A nanobody against a cyanobacterial response regulator

The starting nanobody lies mainly against helices of its target, a response regulator receiver protein from Cyanophyceae, possibly one domain of it. Structures and outcomes here are all computed, not measured.

Target: MKQILVIDDDAGIRDIIRFSLIALTDWNVLTAASGEEGLTIAYLHQPDAILLDMMMPNMDGAMTFEQLQVNEQTCNIPTILLTAKASPSEQLLKQGIKGWIVKPFKAKLLAAQIRAILHWQ

Starting nanobody: QVQLQESGGGLVQAGGSLRLSCAASERTFSITTQGWFRQGPGKEREFAAAISWSSASIYYADSVKGRFTISRDNDKNTVYLQMNSLKPDDTAVYYCAALVVTSTDFSGVTKSRVYWGQGTQVTVSS

Predicted starting complex, target first:
């Protein structure tokens, strides 16, 4: 049973992602409202993957991903970005993100997109 | 355990309207999100609409946006789906679903589960 951490400062987006994934899969979904909270949860709960929003106040997605990568306890957790842009920056690709999902995303497709990016069954 | 009761399905001509209702059991304070999924003939179950109880945020699938309106009545623990301008492609079993927080740890991290209604058939004839 997979466990996904969703890091997004928008409560409505967290709610719909959690609703959609739990409704359509057997996954557990954890949520974080900030990059800082997300780092703590990733360390303590060791999710199988992270969905990381790019646009957050104070600690944005790029900063959060950098901190995930420098911590040996979280650097191997596969991370997928949620972004309004068609593709992430070259720097984020070089840092090792596993993929990205363009916002606005389709709730019906979210689980399938995650499976495809991470090569999950 | 949350129990959900749907009503309001039926047969309607294309262009017509229906209103679905989903009443939740008395334990609604643990429900964070409630909404509707649908499953058409030979298709997988798909998201249609949802409303957050805590934030009042509302979400629609692209295929229903502008035609369907989700709303809630807190006094009756009920969520409604007003379906206007119905098309034959809207024919499906409509399932009410509720996301319930099942645990919160000392750090405030929550785990959740989705509960389902029995489903109600909506048929849109040409």
């Amino acid at each position: 049973m997979k466990q996904i951490l969703v890091i997004d400062d928008d409560a409505g987006i967290r709610d719909i992602i959690r609703f959609s994934l739990i409704a359509l899969t057997d996954w557990n979904v954890l949520t974080a409202a900030s990059g800082e909270e997300g780092l703590t949860i990733a360390y303590l709960h060791q999710p199988d993957a992270i969905l990381l929003d790019m646009m957050m106040p104070n600690m944005d997605g790029a900063m959060t991903f950098e901190q995930l990568q420098v911590n040996e306890q979280t650097c191997n957790i596969p991370t997928i970005l949620l972004t309004a842009k068609a593709s992430p920056s070259e720097q984020l690709l070089k840092q090792g993100i596993k993929g990205w999902i363009v916002k606005p995303f389709k709730a019906k497709l979210l689980a399938a997109q995650i499976r495809a990016i991470l090569h999950w069954q | 355990q949350v129990q959900l009761q749907e009503s309001g399905g039926g047969l309607v001509q294309a262009g017509g309207s229906l209103r679905l209702s989903c009443a939740a059991s008395e334990r609604t304070f643990s429900i964070t999100t409630q909404g509707w999924f649908r499953q058409g003939p030979g298709k997988e179950r798909e998201f249609a609409a949802a409303i957050s109880w805590s934030s009042a945020s509302i979400y629609y699938a692209d295929s229903v946006k502008g035609r369907f309106t989700i709303s809630r009545d807190n006094d009756k623990n009920t969520v409604y789906l007003q379906m206007n301008s119905l098309k034959p492609d809207d024919t499906a079993v409509y399932y009410c679903a509720a996301l319930v927080v099942t645990s919160t740890d000392f750090s405030g991290v929550t785990k959740s589960r989705v509960y389902w209604g029995q489903g109600t058939q909506v048929t849109v004839s040409s």

Numbering is sequential along each chain, with no antibody scheme. Binder residues from all three CDR loops and the framework surround target Phe19. CDR2 meets the target's Gly12, Asp15 and Ile16, while CDR3 reaches its Arg18, Ile22 and Leu30. Each mutant carries swaps in the binder and is compared with the incumbent, the best design so far.

What do T32N, S54T and K111T do? Binder Thr32 and Ser54 graze target Asp15, Thr32 also brushes target Arg18, and Lys111 has no lasting partner. The mutant is predicted to bind better and becomes the incumbent. Its Asn32 and Thr54 both hydrogen-bond to Asp15, so supplying donors to this carboxylate probably helps.

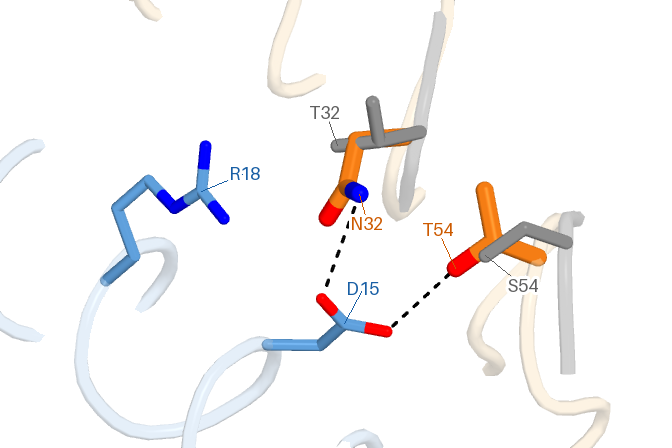
T32N and S54T beside target Asp15 and Arg18, with old side chains gray, new ones orange and target residues blue. Only one of the repeated predictions is pictured each time, with dashes for its possible hydrogen bonds; the discussion ignores those that don't recur across predictions.

How do T54R, S57G and T110N fare? Binder Thr54 and Thr110 hydrogen-bond to target Asp15 and Arg18 respectively, and Ser57 skims target Gly12. The mutant ranks worse and is dropped. Both bonds vanish, and the new Arg54 sits near target Arg14, where like charges may repel.

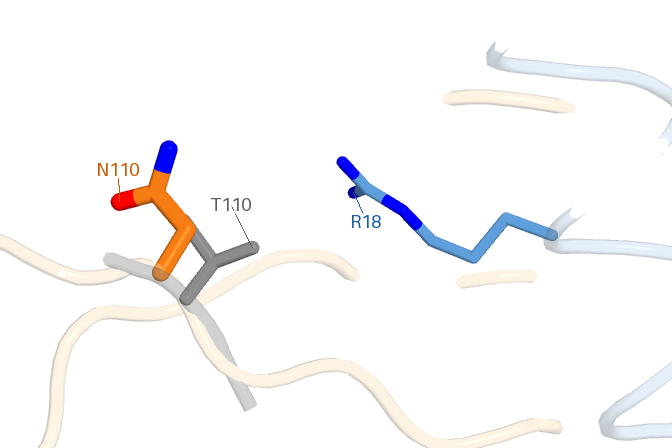
T110N beside target Arg18.

What about V101L, T110K and S112G? All three old residues meet target Arg18, Val101 lightly and the others through hydrogen bonds. This mutant comes out ahead in the prediction and takes over as incumbent. The bonds go, but its longer Leu101 rests against Arg18. Covering the arginine's hydrocarbon stem may be worth more, though no swap is tested alone.

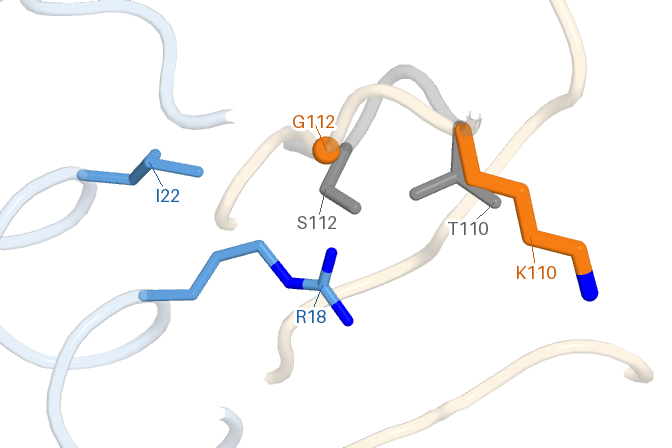
T110K and S112G with target Arg18 and Ile22.

Where do G35H, Y59P and T111V lead? Binder Gly35 grazes target Phe19, and Thr111 grazes target Asn28 and Leu30. Binder Tyr59 lies against target Gly12 and Ile16 and hydrogen-bonds to the backbone of Gly12 and Ile13. The modelled interaction gets much weaker, so the incumbent stays. The nanobody docks differently, with Pro59 unengaged and Val111 on target Gln113 and Ile117. Losing the tyrosine or crowding Phe19 could each dislodge it.

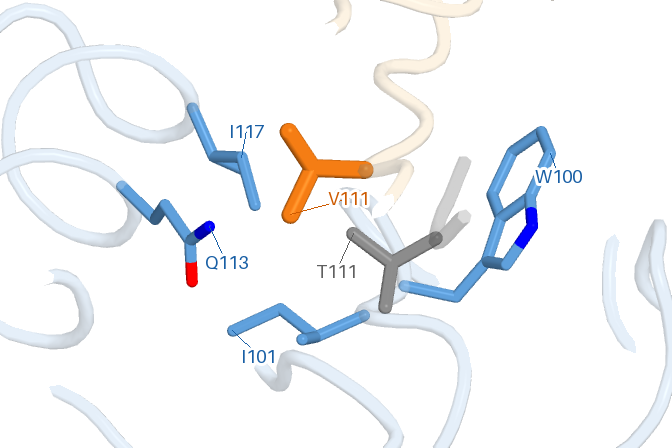
T111V with target Trp100, Ile101, Gln113 and Ile117, the earlier binder overlaid on the new pose.

What follows from Q34M, S55V and L99D? Binder Gln34 brushes target Phe19, Ser55 touches target Ala11 and hydrogen-bonds to Asp15, and Leu99 sits against target Arg18 and Phe19. Predicted binding is about the same, and the swaps are not kept. The new Asp99 forms a salt bridge with Arg18, perhaps offset by the loss of the Asp15 bond and of binder Leu101's packing.

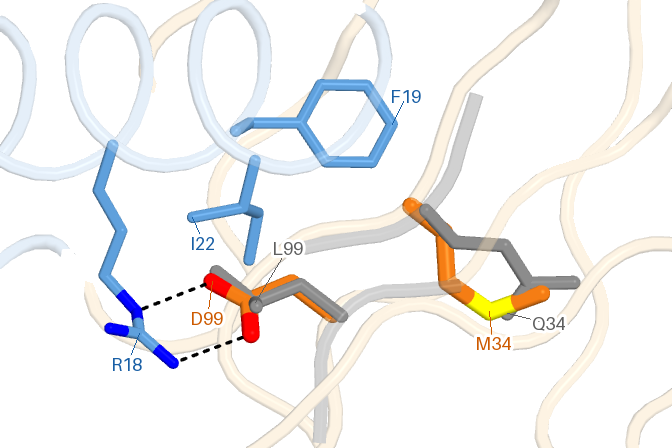
L99D and Q34M with target Arg18, Phe19 and Ile22.

How do Q34L, A50I and Y59K compare? Binder Gln34 skims target Phe19, Ala50 nestles against it, and Tyr59 spans target Gly12 to Ile16. The mutant is predicted to bind far worse and is discarded. Its Lys59 keeps only the Ile16 contact, and binder Phe47 loses target Ile16 and Phe19. The missing ring and extra bulk at position 50 are both plausible causes.

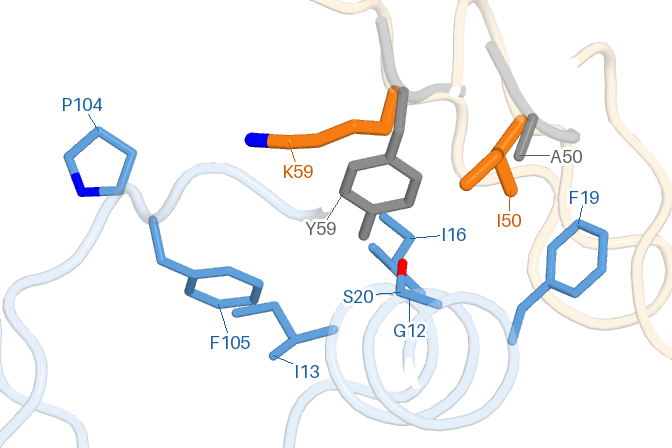
Y59K and A50I with target residues including Gly12, Ile13, Ile16 and Phe19.

What happens with S55V, T104I and F106N? Binder Ser55 contacts target Ala11 and Asp15, while Thr104 and Phe106 have no stable partners. The combination is predicted to improve binding and becomes the incumbent. Its Ile104 packs against target Leu30, Val55 stays on Ala11, and Leu99 gains target Ile22, although binder Glu46 loses its salt bridge to target Lys108. The new hydrophobic pairing with Leu30 is a likely contributor, since S55V also appeared in a mutant that gained nothing.

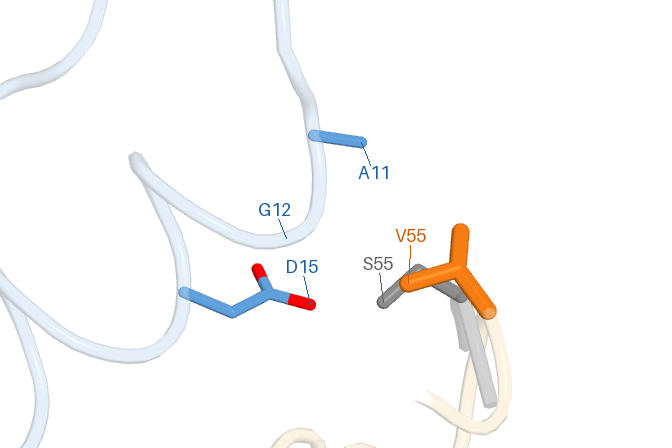
S55V with target Ala11, Gly12 and Asp15.

What comes of T33D, D105W and G112T? Binder Thr33 rests on target Phe19, Asp105 grazes target His45, and Gly112 skims target Arg18, Ile22 and Val29. The mutant ranks far worse and is set aside. No reliable binding arrangement emerges, so the cause is uncertain, though a carboxylate would poorly suit Phe19's nonpolar ring.

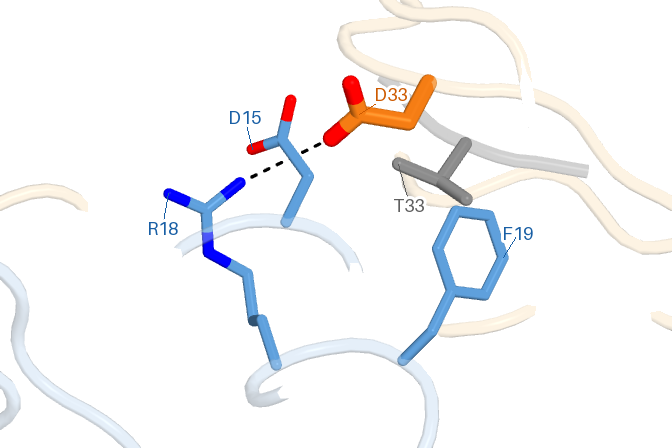
T33D with target Asp15, Arg18 and Phe19.

And Q34M, W53L and D105G? Binder Gln34 and Asp105 only brush target Phe19 and His45 respectively, and Trp53 makes no sustained contact. The prediction is essentially level, leaving the incumbent in place. None of the new residues gains a partner, suggesting that these side chains contribute little.

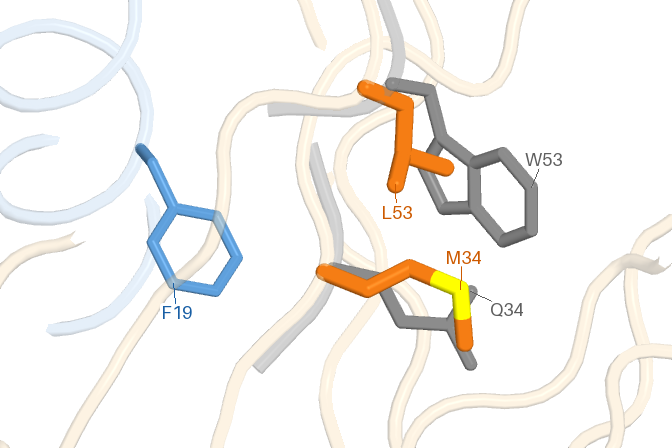
Q34M and W53L with target Phe19.

What is the effect of V55L, Y59D and V114I? Binder Val55 touches target Ala11, Tyr59 holds target Gly12 and Ile16, and Val114 lies on target Ile22 and Ala23. The mutant comes out far behind in the prediction and is rejected. Its Ile114 adds target Phe19, but Leu55 leaves Ala11, Asp59 loses Gly12 and Phe47 loses Ile16. A short, charged residue is probably a poor substitute for the ring.

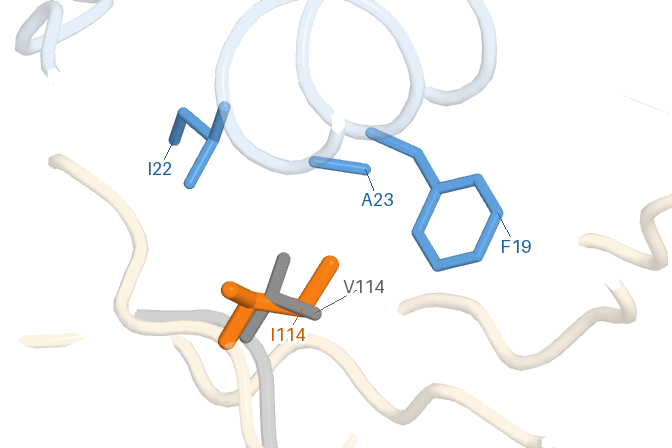
V114I with target Phe19, Ile22 and Ala23.

How does the nanobody take G35N, L99T and K110R? Binder Gly35 grazes target Phe19, Leu99 covers target Arg18, Phe19 and Ile22, and Lys110 skims target Val29 to Thr31. It is predicted to bind much worse, and the swaps are dropped. The binder relocates, putting Thr99 on target Leu93 and Trp100, and Arg110 on target Val102. Both replacements of Gly35 accompany a move, hinting that a side chain cannot fit there.

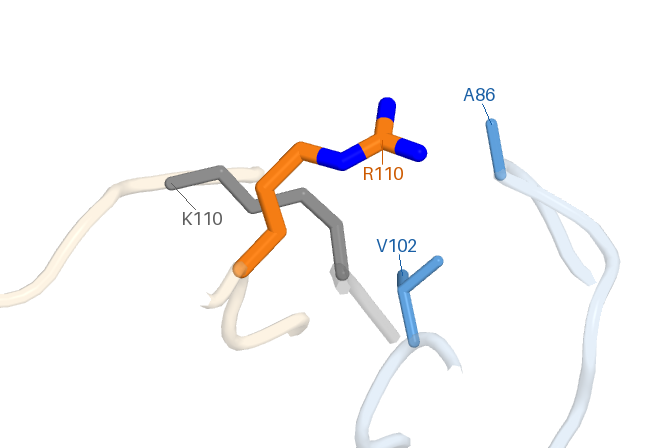
K110R with target Ala86 and Val102, the earlier binder overlaid on the new pose.

What do A50L, I104L and D105E bring? Binder Ala50 packs against target Phe19 and Ile104 against target Leu30, while Asp105 brushes target His45. The modelled interaction becomes far weaker, and the incumbent holds. The new leucines retain those partners, but binder Phe47 loses target Ile16 and Lys108, and Ser52 loses its packing on target Asp15. As with isoleucine, a larger residue at position 50 may push its neighbours off the helix.

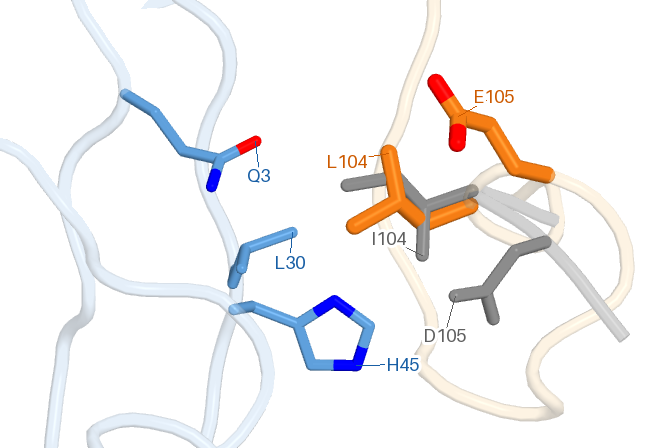
I104L and D105E with target Gln3, Leu30 and His45.

Where do S57D, I104S and S107Q leave things? Binder Ser57 and Ser107 lightly touch target Gly12 and His45 respectively, and Ile104 sits on target Leu30. The mutant ranks worse and is not kept. Its Asp57 approaches target Asp10 and Ser104 gives up Leu30, so repulsion and lost hydrophobic contact may both count.

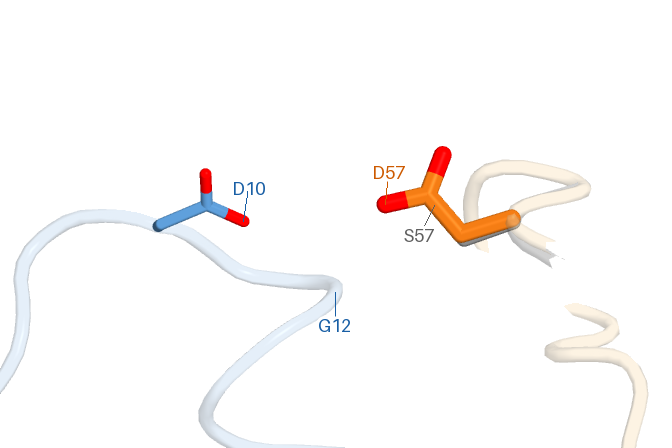
S57D with target Asp10 and Gly12.

What results from L101H, S107A and V114G? Binder Leu101 leans on target Arg18, Ser107 grazes target His45, and Val114 covers target Ile22 and Ala23. The swaps are predicted to impair binding severely and are discarded. The complex cannot be modelled with confidence, but removing two hydrophobic side chains from the interface is a reasonable suspect.

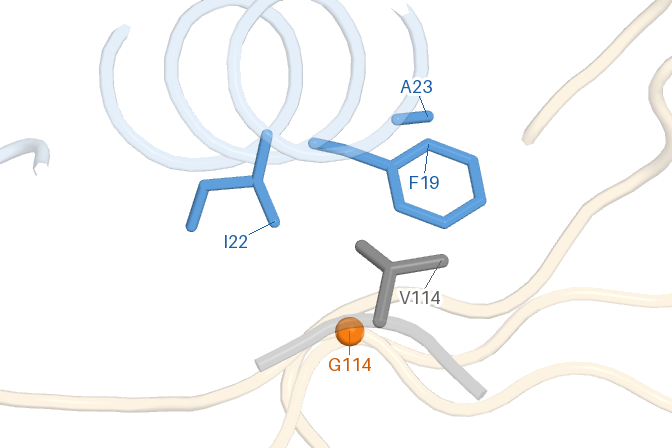
V114G with target Phe19, Ile22 and Ala23.

How do Y59K, D105Q and G112L turn out? Binder Tyr59 engages target Gly12 and Ile16, Asp105 brushes target His45, and Gly112 skims target Arg18, Ile22 and Val29. The mutant is predicted to bind far worse, leaving the incumbent unchanged. Its Lys59 trades Gly12 for a hydrogen bond to the backbone of target Phe105, and Phe47 again loses Ile16. Binder Leu112 meets Arg18 while Leu101 loses it, suggesting crowding.

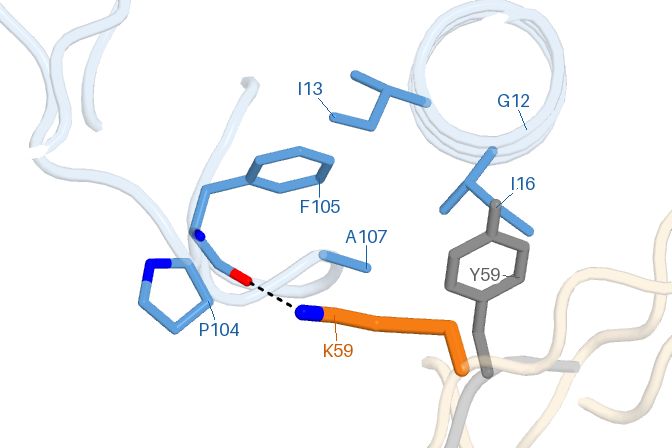
Y59K with target residues including Gly12, Ile16 and Phe105.

What about Y59L, I104N and D105N? Binder Tyr59 covers target Gly12 and Ile16 and bonds to Gly12's backbone, Ile104 touches target Leu30, and Asp105 grazes target His45. The mutant comes out behind in the prediction and is dropped. Its Leu59 packs against target Ile16 and Phe105 but has no hydroxyl for the bond, and Asn104 leaves Leu30. Leucine may replace only part of what tyrosine supplies.

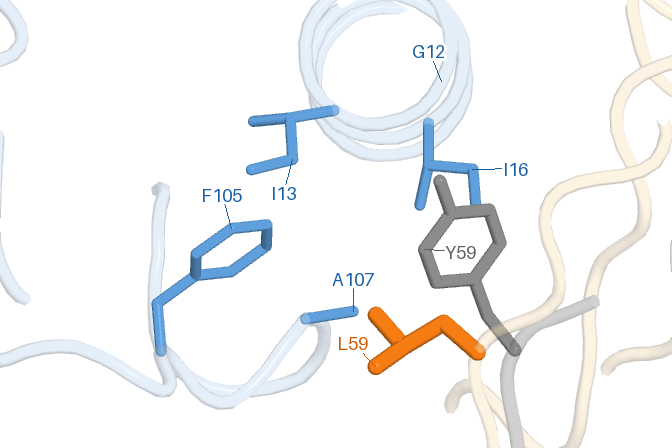
Y59L with target residues including Gly12, Ile16 and Phe105.

The best design carries T32N, S54T, S55V, V101L, T104I, F106N, T110K, K111T and S112G. It ranks far better than the start, with a confidently predicted interface.

Final nanobody: QVQLQESGGGLVQAGGSLRLSCAASERTFSINTQGWFRQGPGKEREFAAAISWTVASIYYADSVKGRFTISRDNDKNTVYLQMNSLKPDDTAVYYCAALVLTSIDNSGVKTGRVYWGQGTQVTVSS

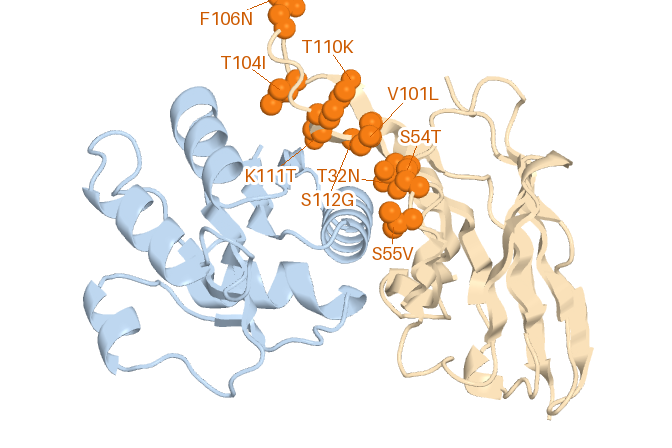
The final complex, with the target pale blue, the binder pale orange and side chains that differ from the start as orange spheres.

What does this target want from a binder? Although swaps are only tested in groups, the predictions favor a close, largely nonpolar fit around its Phe19, Ile22 and Ala23, supplied by binder Thr33, Phe37, Ala50, Ala97, Leu99, Val114 and Trp116. They favor Tyr59 and Phe47 over target Ile16, with the tyrosine bonded to the backbone of target Gly12. Target Asp15 suits small hydrogen-bond donors such as binder Ser52 and Thr54, while target Arg18 and Leu30 suit aliphatic partners such as binder Leu101 and Ile104.

The predictions discourage replacing binder Tyr59, adding bulk at binder Gly35, Ala50 or Gly112, and putting small polar residues at binder position 104. They also weigh against positive charge near target Arg14 and negative charge near target Asp10 or at binder position 33.